# Substitutions in a minibinder against XerD

The site on the tyrosine recombinase XerD from Clostridium poses a mixed chemical problem. Hydrophobic side chains lie among arginines, lysines and exposed backbone groups, so a binder must cover nonpolar surface without stranding the polar groups beside it.

Target sequence: MQSNKTCPLVEQYLDYLLIIKNRSENTILEYRTDLLMFFSYIIKLRNINIVDINFEQVNLEFIKSITLQDMYSFISYCQKSLNASAGTRARKIVSIRQFWKYLKTKAHVIENNIAEELETPKLPKRIPKYLNLEESVRLLLE

The starting design is a 63-residue minibinder with an N-terminal loop and two helices.

Starting sequence: MIIDLPNFNEAAFERLDDELAERMEAGLSEASSSSDRDAVLDRYVDANMDLLDIRDAAQRLAQ

All structures and binding outcomes here are model predictions, and experiments could give different results. Each candidate is compared with its parent, the best design up to that point.

## N48H

N48H scores far below the starting design. In the parent, Asn48 of binder helix 2 hydrogen-bonds to target Tyr31 and lies against target Arg91. A bulkier imidazole may not fit this polar arrangement, although the candidate yields no reliable binding geometry to confirm it.

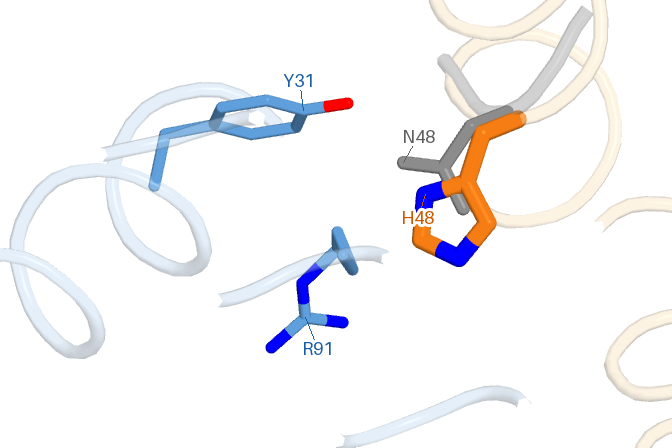
N48H overlaid on the parent's pose near target Tyr31 and Arg91, with the old side chain gray, the new one orange and target residues blue. Dashes in these pictures mark polar contacts in a single prediction; the text follows the consensus of the predictions, so the two can differ.

## N9K, E22D, D38Y and D46W

Together, N9K, E22D, D38Y and D46W are predicted to be severely damaging. The parent's Glu22 and Asp46 form salt bridges with target Arg126 and Lys21, respectively. Shortening one acid and replacing the other with an indole could disrupt both, but the complex is too uncertain to single out a cause.

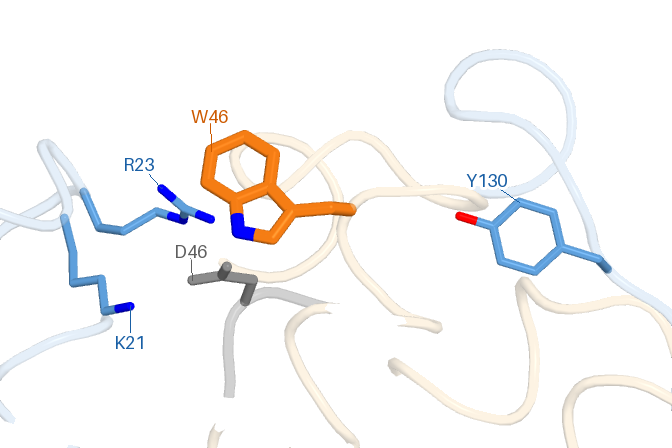
D46W overlaid on the parent's pose, with target Lys21, Arg23 and Tyr130.

## E25G, L41I, Y44W and A62I

The candidate with E25G, L41I, Y44W and A62I is expected to be a much weaker binder. Its placement is unresolved. Glycine removes the binder carboxylate that pairs with target Lys122 and may loosen helix 1, while tryptophan may crowd the space binder Tyr44 occupies against target Arg91 and Val94.

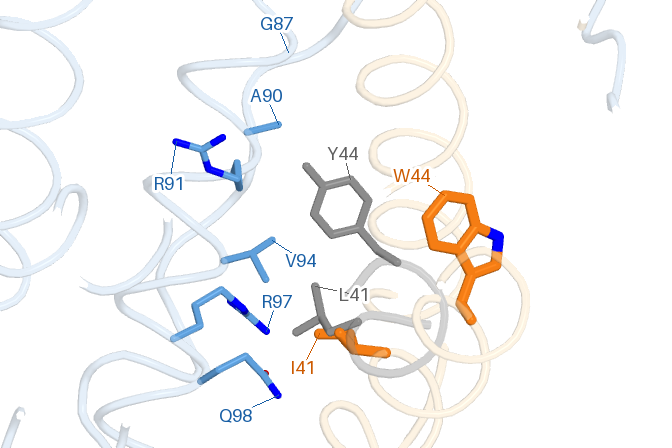
L41I and Y44W on the parent's pose, with target Arg91, Val94 and Arg97.

## D18N

D18N scores above the starting design and becomes the parent. Both aspartate and asparagine at this helix 1 position hydrogen-bond to the backbone of target Gly87. The neutral amide may cost less to withdraw from water. Elsewhere, binder Asp38 gains a salt bridge with target Lys101, which could contribute, while binder Val45 eases away from target Gln98.

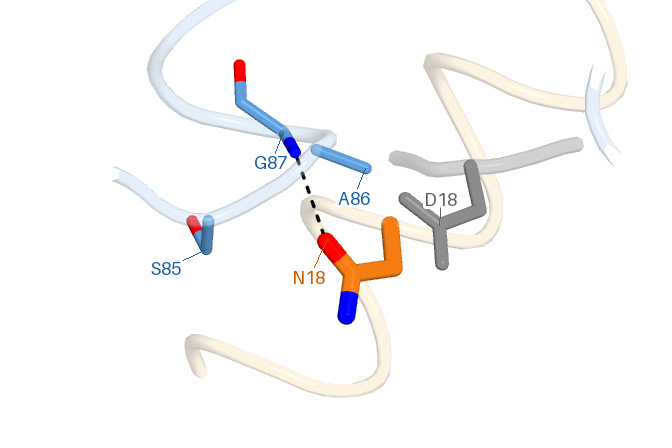
D18N beside target Ser85, Ala86 and Gly87.

## E14L, N18T, R23E and R37K

E14L, N18T, R23E and R37K are predicted to be tolerated as a group, with no gain, so the parent stays. In a shifted pose, binder Thr18 lacks the hydrogen bond to target Gly87. Binder position 23 trades contact with target Leu133 for a salt bridge to target Lys129, so losses and gains may cancel.

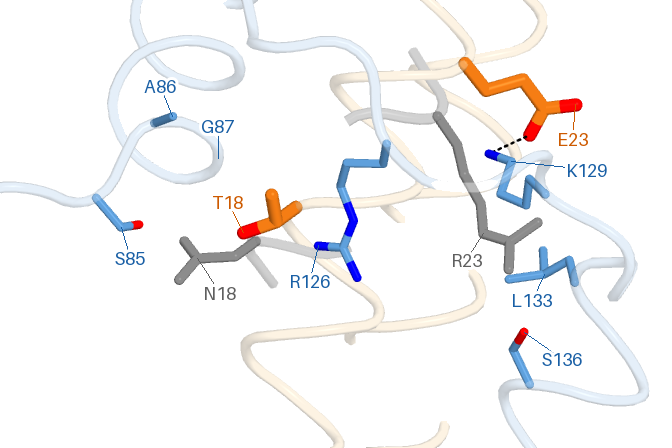
R23E and N18T, with target Gly87, Lys129 and Leu133.

## I3L, A21P, D38E and L51K

With I3L, A21P, D38E and L51K, the design scores far below the parent. No dependable complex emerges. Binder Ala21 sits in helix 1 near target Ala86 and Gly87, where proline would interrupt helical hydrogen bonding. That is a plausible cause, though lengthening binder Asp38 could also disturb its pairing with target Lys101.

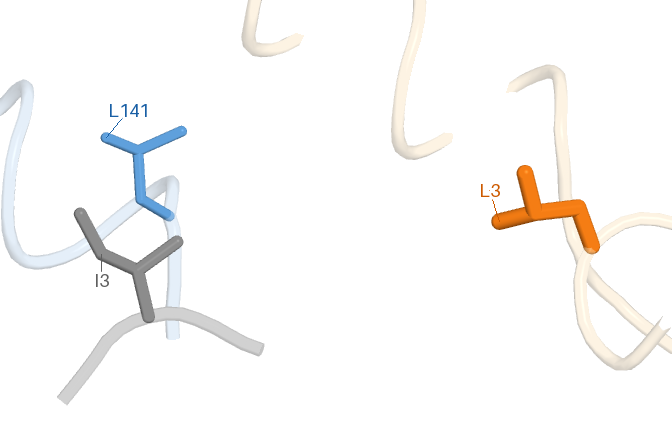
I3L superposed on the parent's pose near target Leu141.

## M49L

M49L alone is predicted to be highly damaging. The parent's Met49 reaches from helix 2 to target Lys21, Arg23, Thr27, Ile28 and Tyr31. Branched leucine may follow this surface less well than flexible methionine, although its own contacts cannot be assigned reliably.

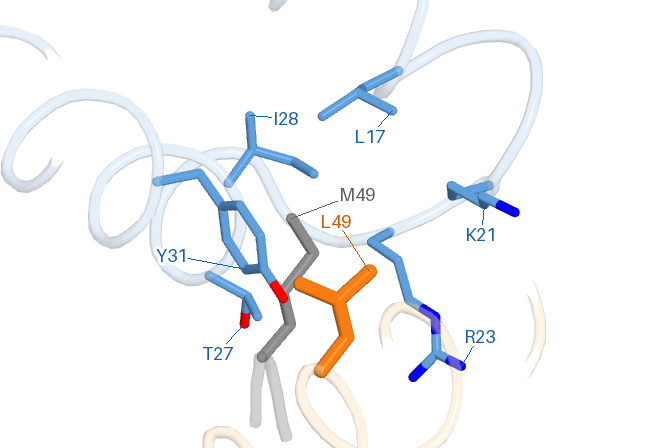
M49L among target Lys21, Arg23, Thr27, Ile28 and Tyr31.

## V45F

V45F gives what is expected to be a much weaker binder. Val45 in binder helix 2 only grazes the target, whereas phenylalanine rests against target Leu17, Tyr31, Val94 and Gln98. However, binder Asp46 loses a backbone hydrogen bond to target Arg23, and binder Met49 leaves target Lys21 and Ile28. The ring may gain contact at its neighbors' expense.

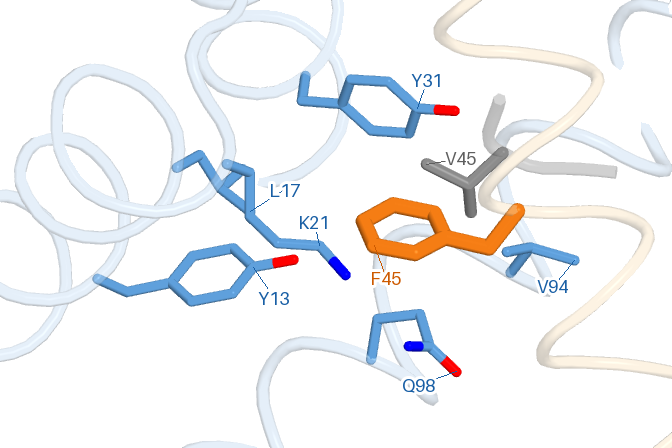
V45F with target Leu17, Tyr31, Val94 and Gln98.

## E14R, R23E, L41R and V45R

The combination of E14R, R23E, L41R and V45R scores far below the parent. Binder positions 41 and 45 face target Val94, with target Arg97 and Lys21 nearby. Arginines here could bury charge and repel those basic residues, but the binding mode is too uncertain to establish this.

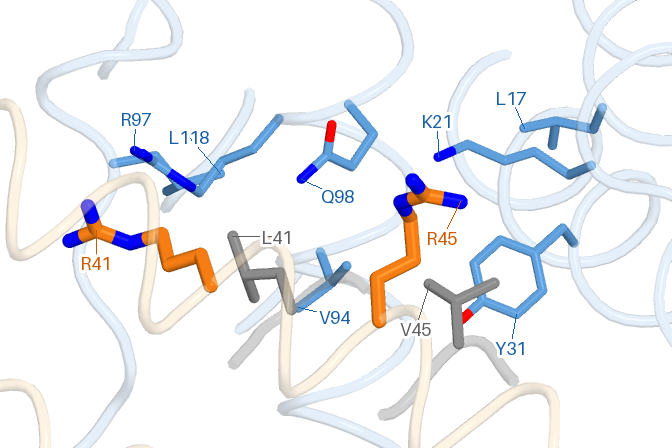
V45R and L41R near target Lys21, Val94 and Arg97.

## D17K, R37K, D38E and R43H

D17K, R37K, D38E and R43H are jointly predicted to be very damaging. The candidate has no trustworthy placement. The parent's Arg37 and Arg43 make no lasting target contact, so suspicion falls more on the charge reversal beside target Gly87 or the longer acid facing target Lys101.

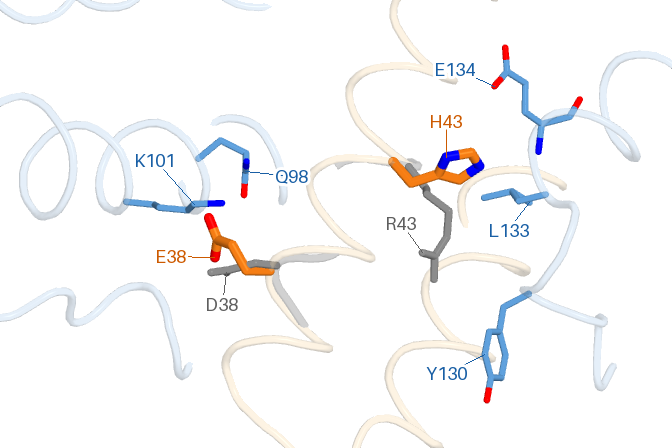
D38E and R43H on the parent's pose, with target Gln98, Lys101 and Tyr130.

## F13Y

F13Y is predicted to be advantageous and is carried forward with D18N. Phe13, in helix 1 of the parent, has no persistent target contact, while tyrosine brushes target Arg91 and Leu140. The binder shifts, and its loop residues Asn7 and Asn9 form backbone hydrogen bonds with target Glu142 and Leu140. The benefit may therefore be indirect.

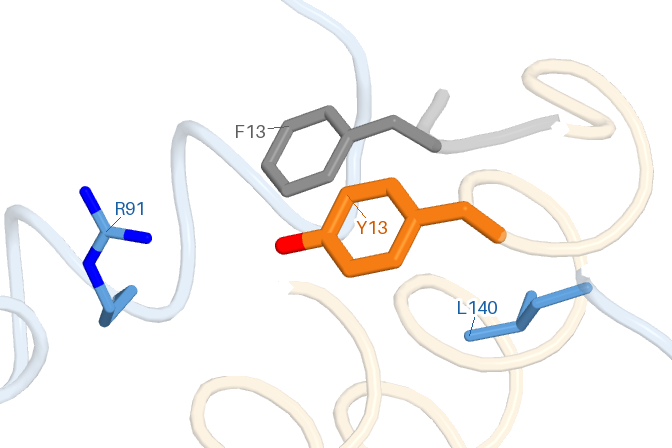
F13Y with target Arg91 and Leu140.

## M49L in the Tyr13 parent

In this background, M49L again scores far below its parent. Binder Leu49 keeps most of methionine's partners but misses target Ile28. Target Arg23 exchanges its salt bridge with binder Asp46 for one with binder Asp53, which loses its hydrogen bond to target Ser24. Hydrophobicity alone appears insufficient here, and shape probably matters.

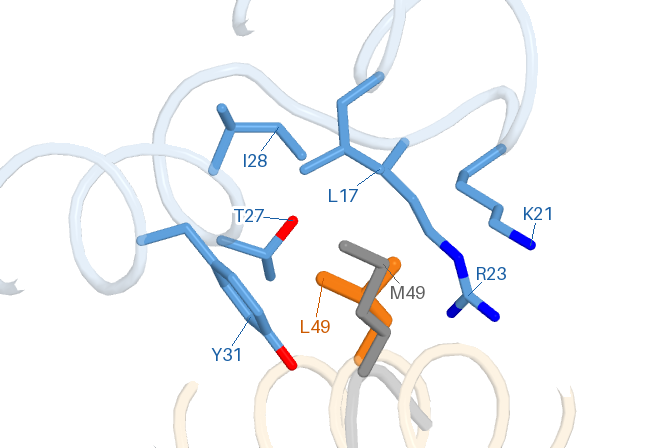
M49L beside target Arg23, Thr27, Ile28 and Tyr31.

## V45F in the Tyr13 parent

V45F is still predicted to be strongly damaging. Where binder Val45 touches target Lys21, the ring reaches target Leu17, Tyr31, Val94 and Gln98. The pose moves, and binder Tyr13 gains a hydrogen bond to target Arg91, but the binder loop loses its backbone bonds to target Leu140 and Glu142. Accommodating the ring may carry a cost in this background.

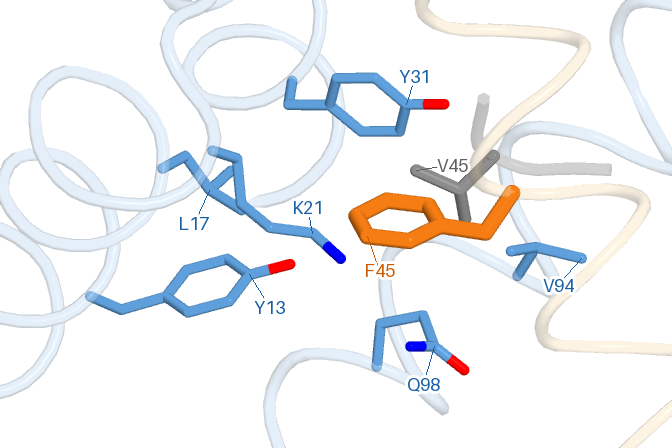
V45F among target Leu17, Lys21, Tyr31, Val94 and Gln98.

## L41Y

L41Y scores about level with the parent and is not retained. Leu41 in binder helix 2 only skims target Val94 and Arg97, whereas tyrosine settles against both. As the binder repositions, it gains hydrogen bonds to target Arg91, Gln98 and Leu123 but loses the loop's backbone bonds, possibly an even exchange.

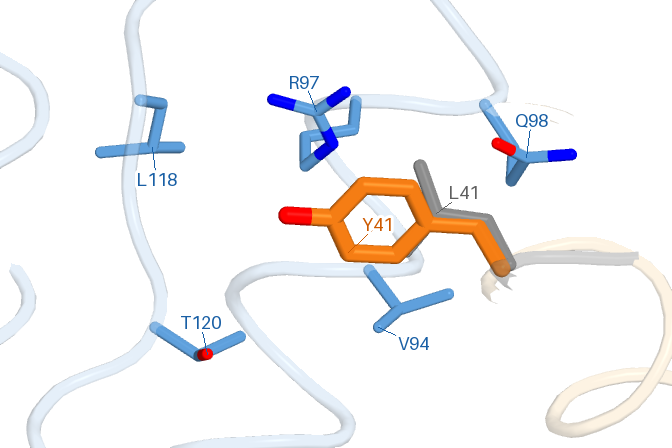
L41Y near target Val94, Arg97 and Thr120.

## D50W

A much weaker binder is expected from D50W. Asp50 in binder helix 2 forms a salt bridge with target Arg23, which a bulky, neutral indole cannot reproduce. No credible bound arrangement is obtained, so lost charge and added size both remain possible explanations.

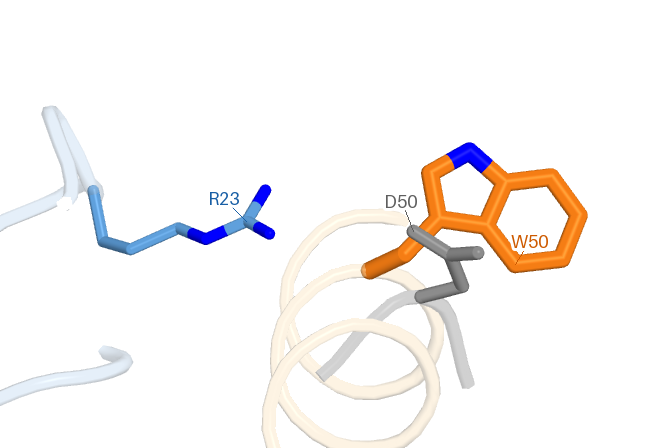
D50W overlaid on the parent's pose beside target Arg23.

## D17N, L41Y, D42V and V45F

The candidate combining D17N, L41Y, D42V and V45F scores above the parent, and all four substitutions are kept. Binder Asn17 adds a hydrogen bond to the backbone of target Gly87, a residue the aspartate only lay against. Binder Tyr41 covers target Val94 and Arg97 and hydrogen-bonds to the backbone of target Thr120. Binder Val42 remains peripheral, and binder Phe45 meets target Leu17, Tyr31, Val94 and Gln98.

The shifted pose gives up the loop's backbone bonds but pairs binder Arg37 with target Glu119 and binder Asp38 with target Arg97. Phe45 has the same partners as when it is damaging alone, so those contacts do not explain the reversal. The benefit appears to depend on context, and no single substitution can be credited.

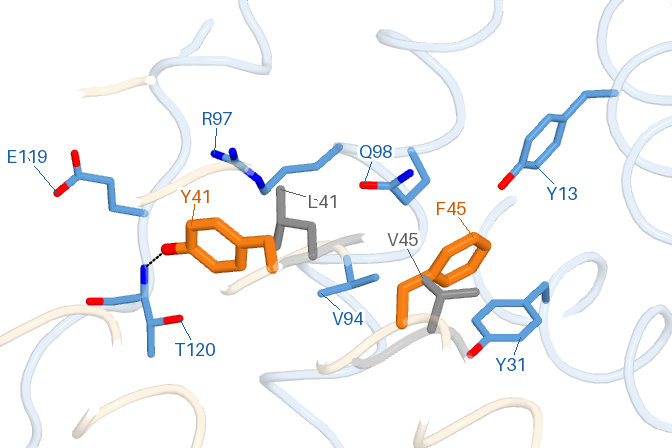
V45F and L41Y with target Tyr31, Val94, Arg97, Gln98 and Thr120.

## The design with F13Y, D17N, D18N, L41Y, D42V and V45F

This last candidate is the best overall. It scores far above the starting design, and its interface is predicted with confidence.

Final sequence: MIIDLPNFNEAAYERLNNELAERMEAGLSEASSSSDRDAVYVRYFDANMDLLDIRDAAQRLAQ

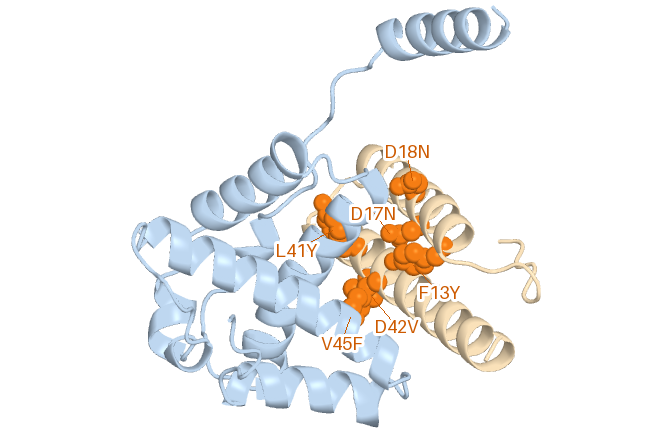
The final complex, with the target pale blue, the binder pale orange and side chains that differ from the start as orange spheres.

## What the predictions favor

Binder helix 2 carries most of the modelled interface. The predictions favor flexible methionine at position 49 and a small amide at 48, both against target Tyr31. Binder Tyr41, Tyr44 and Phe45 surround target Val94, although Phe45 is favored only alongside its accompanying substitutions. Complementary charges flank this center, with binder Asp38 facing target Arg97 and Lys101, binder Asp46 facing target Lys21, and binder Asp50 and Asp53 facing target Arg23.

On binder helix 1, the preference is for tyrosine at 13 and neutral amides near the backbone of target Gly87, with more direct support for Asn18 than for Asn17.

The clearest binder changes to avoid are histidine at 48, leucine at 49, tryptophan at 50 and phenylalanine introduced alone at 45. Proline or glycine in helix 1 and positive charges at 17, 41 or 45 also look unfavorable, though that inference rests on combined substitutions.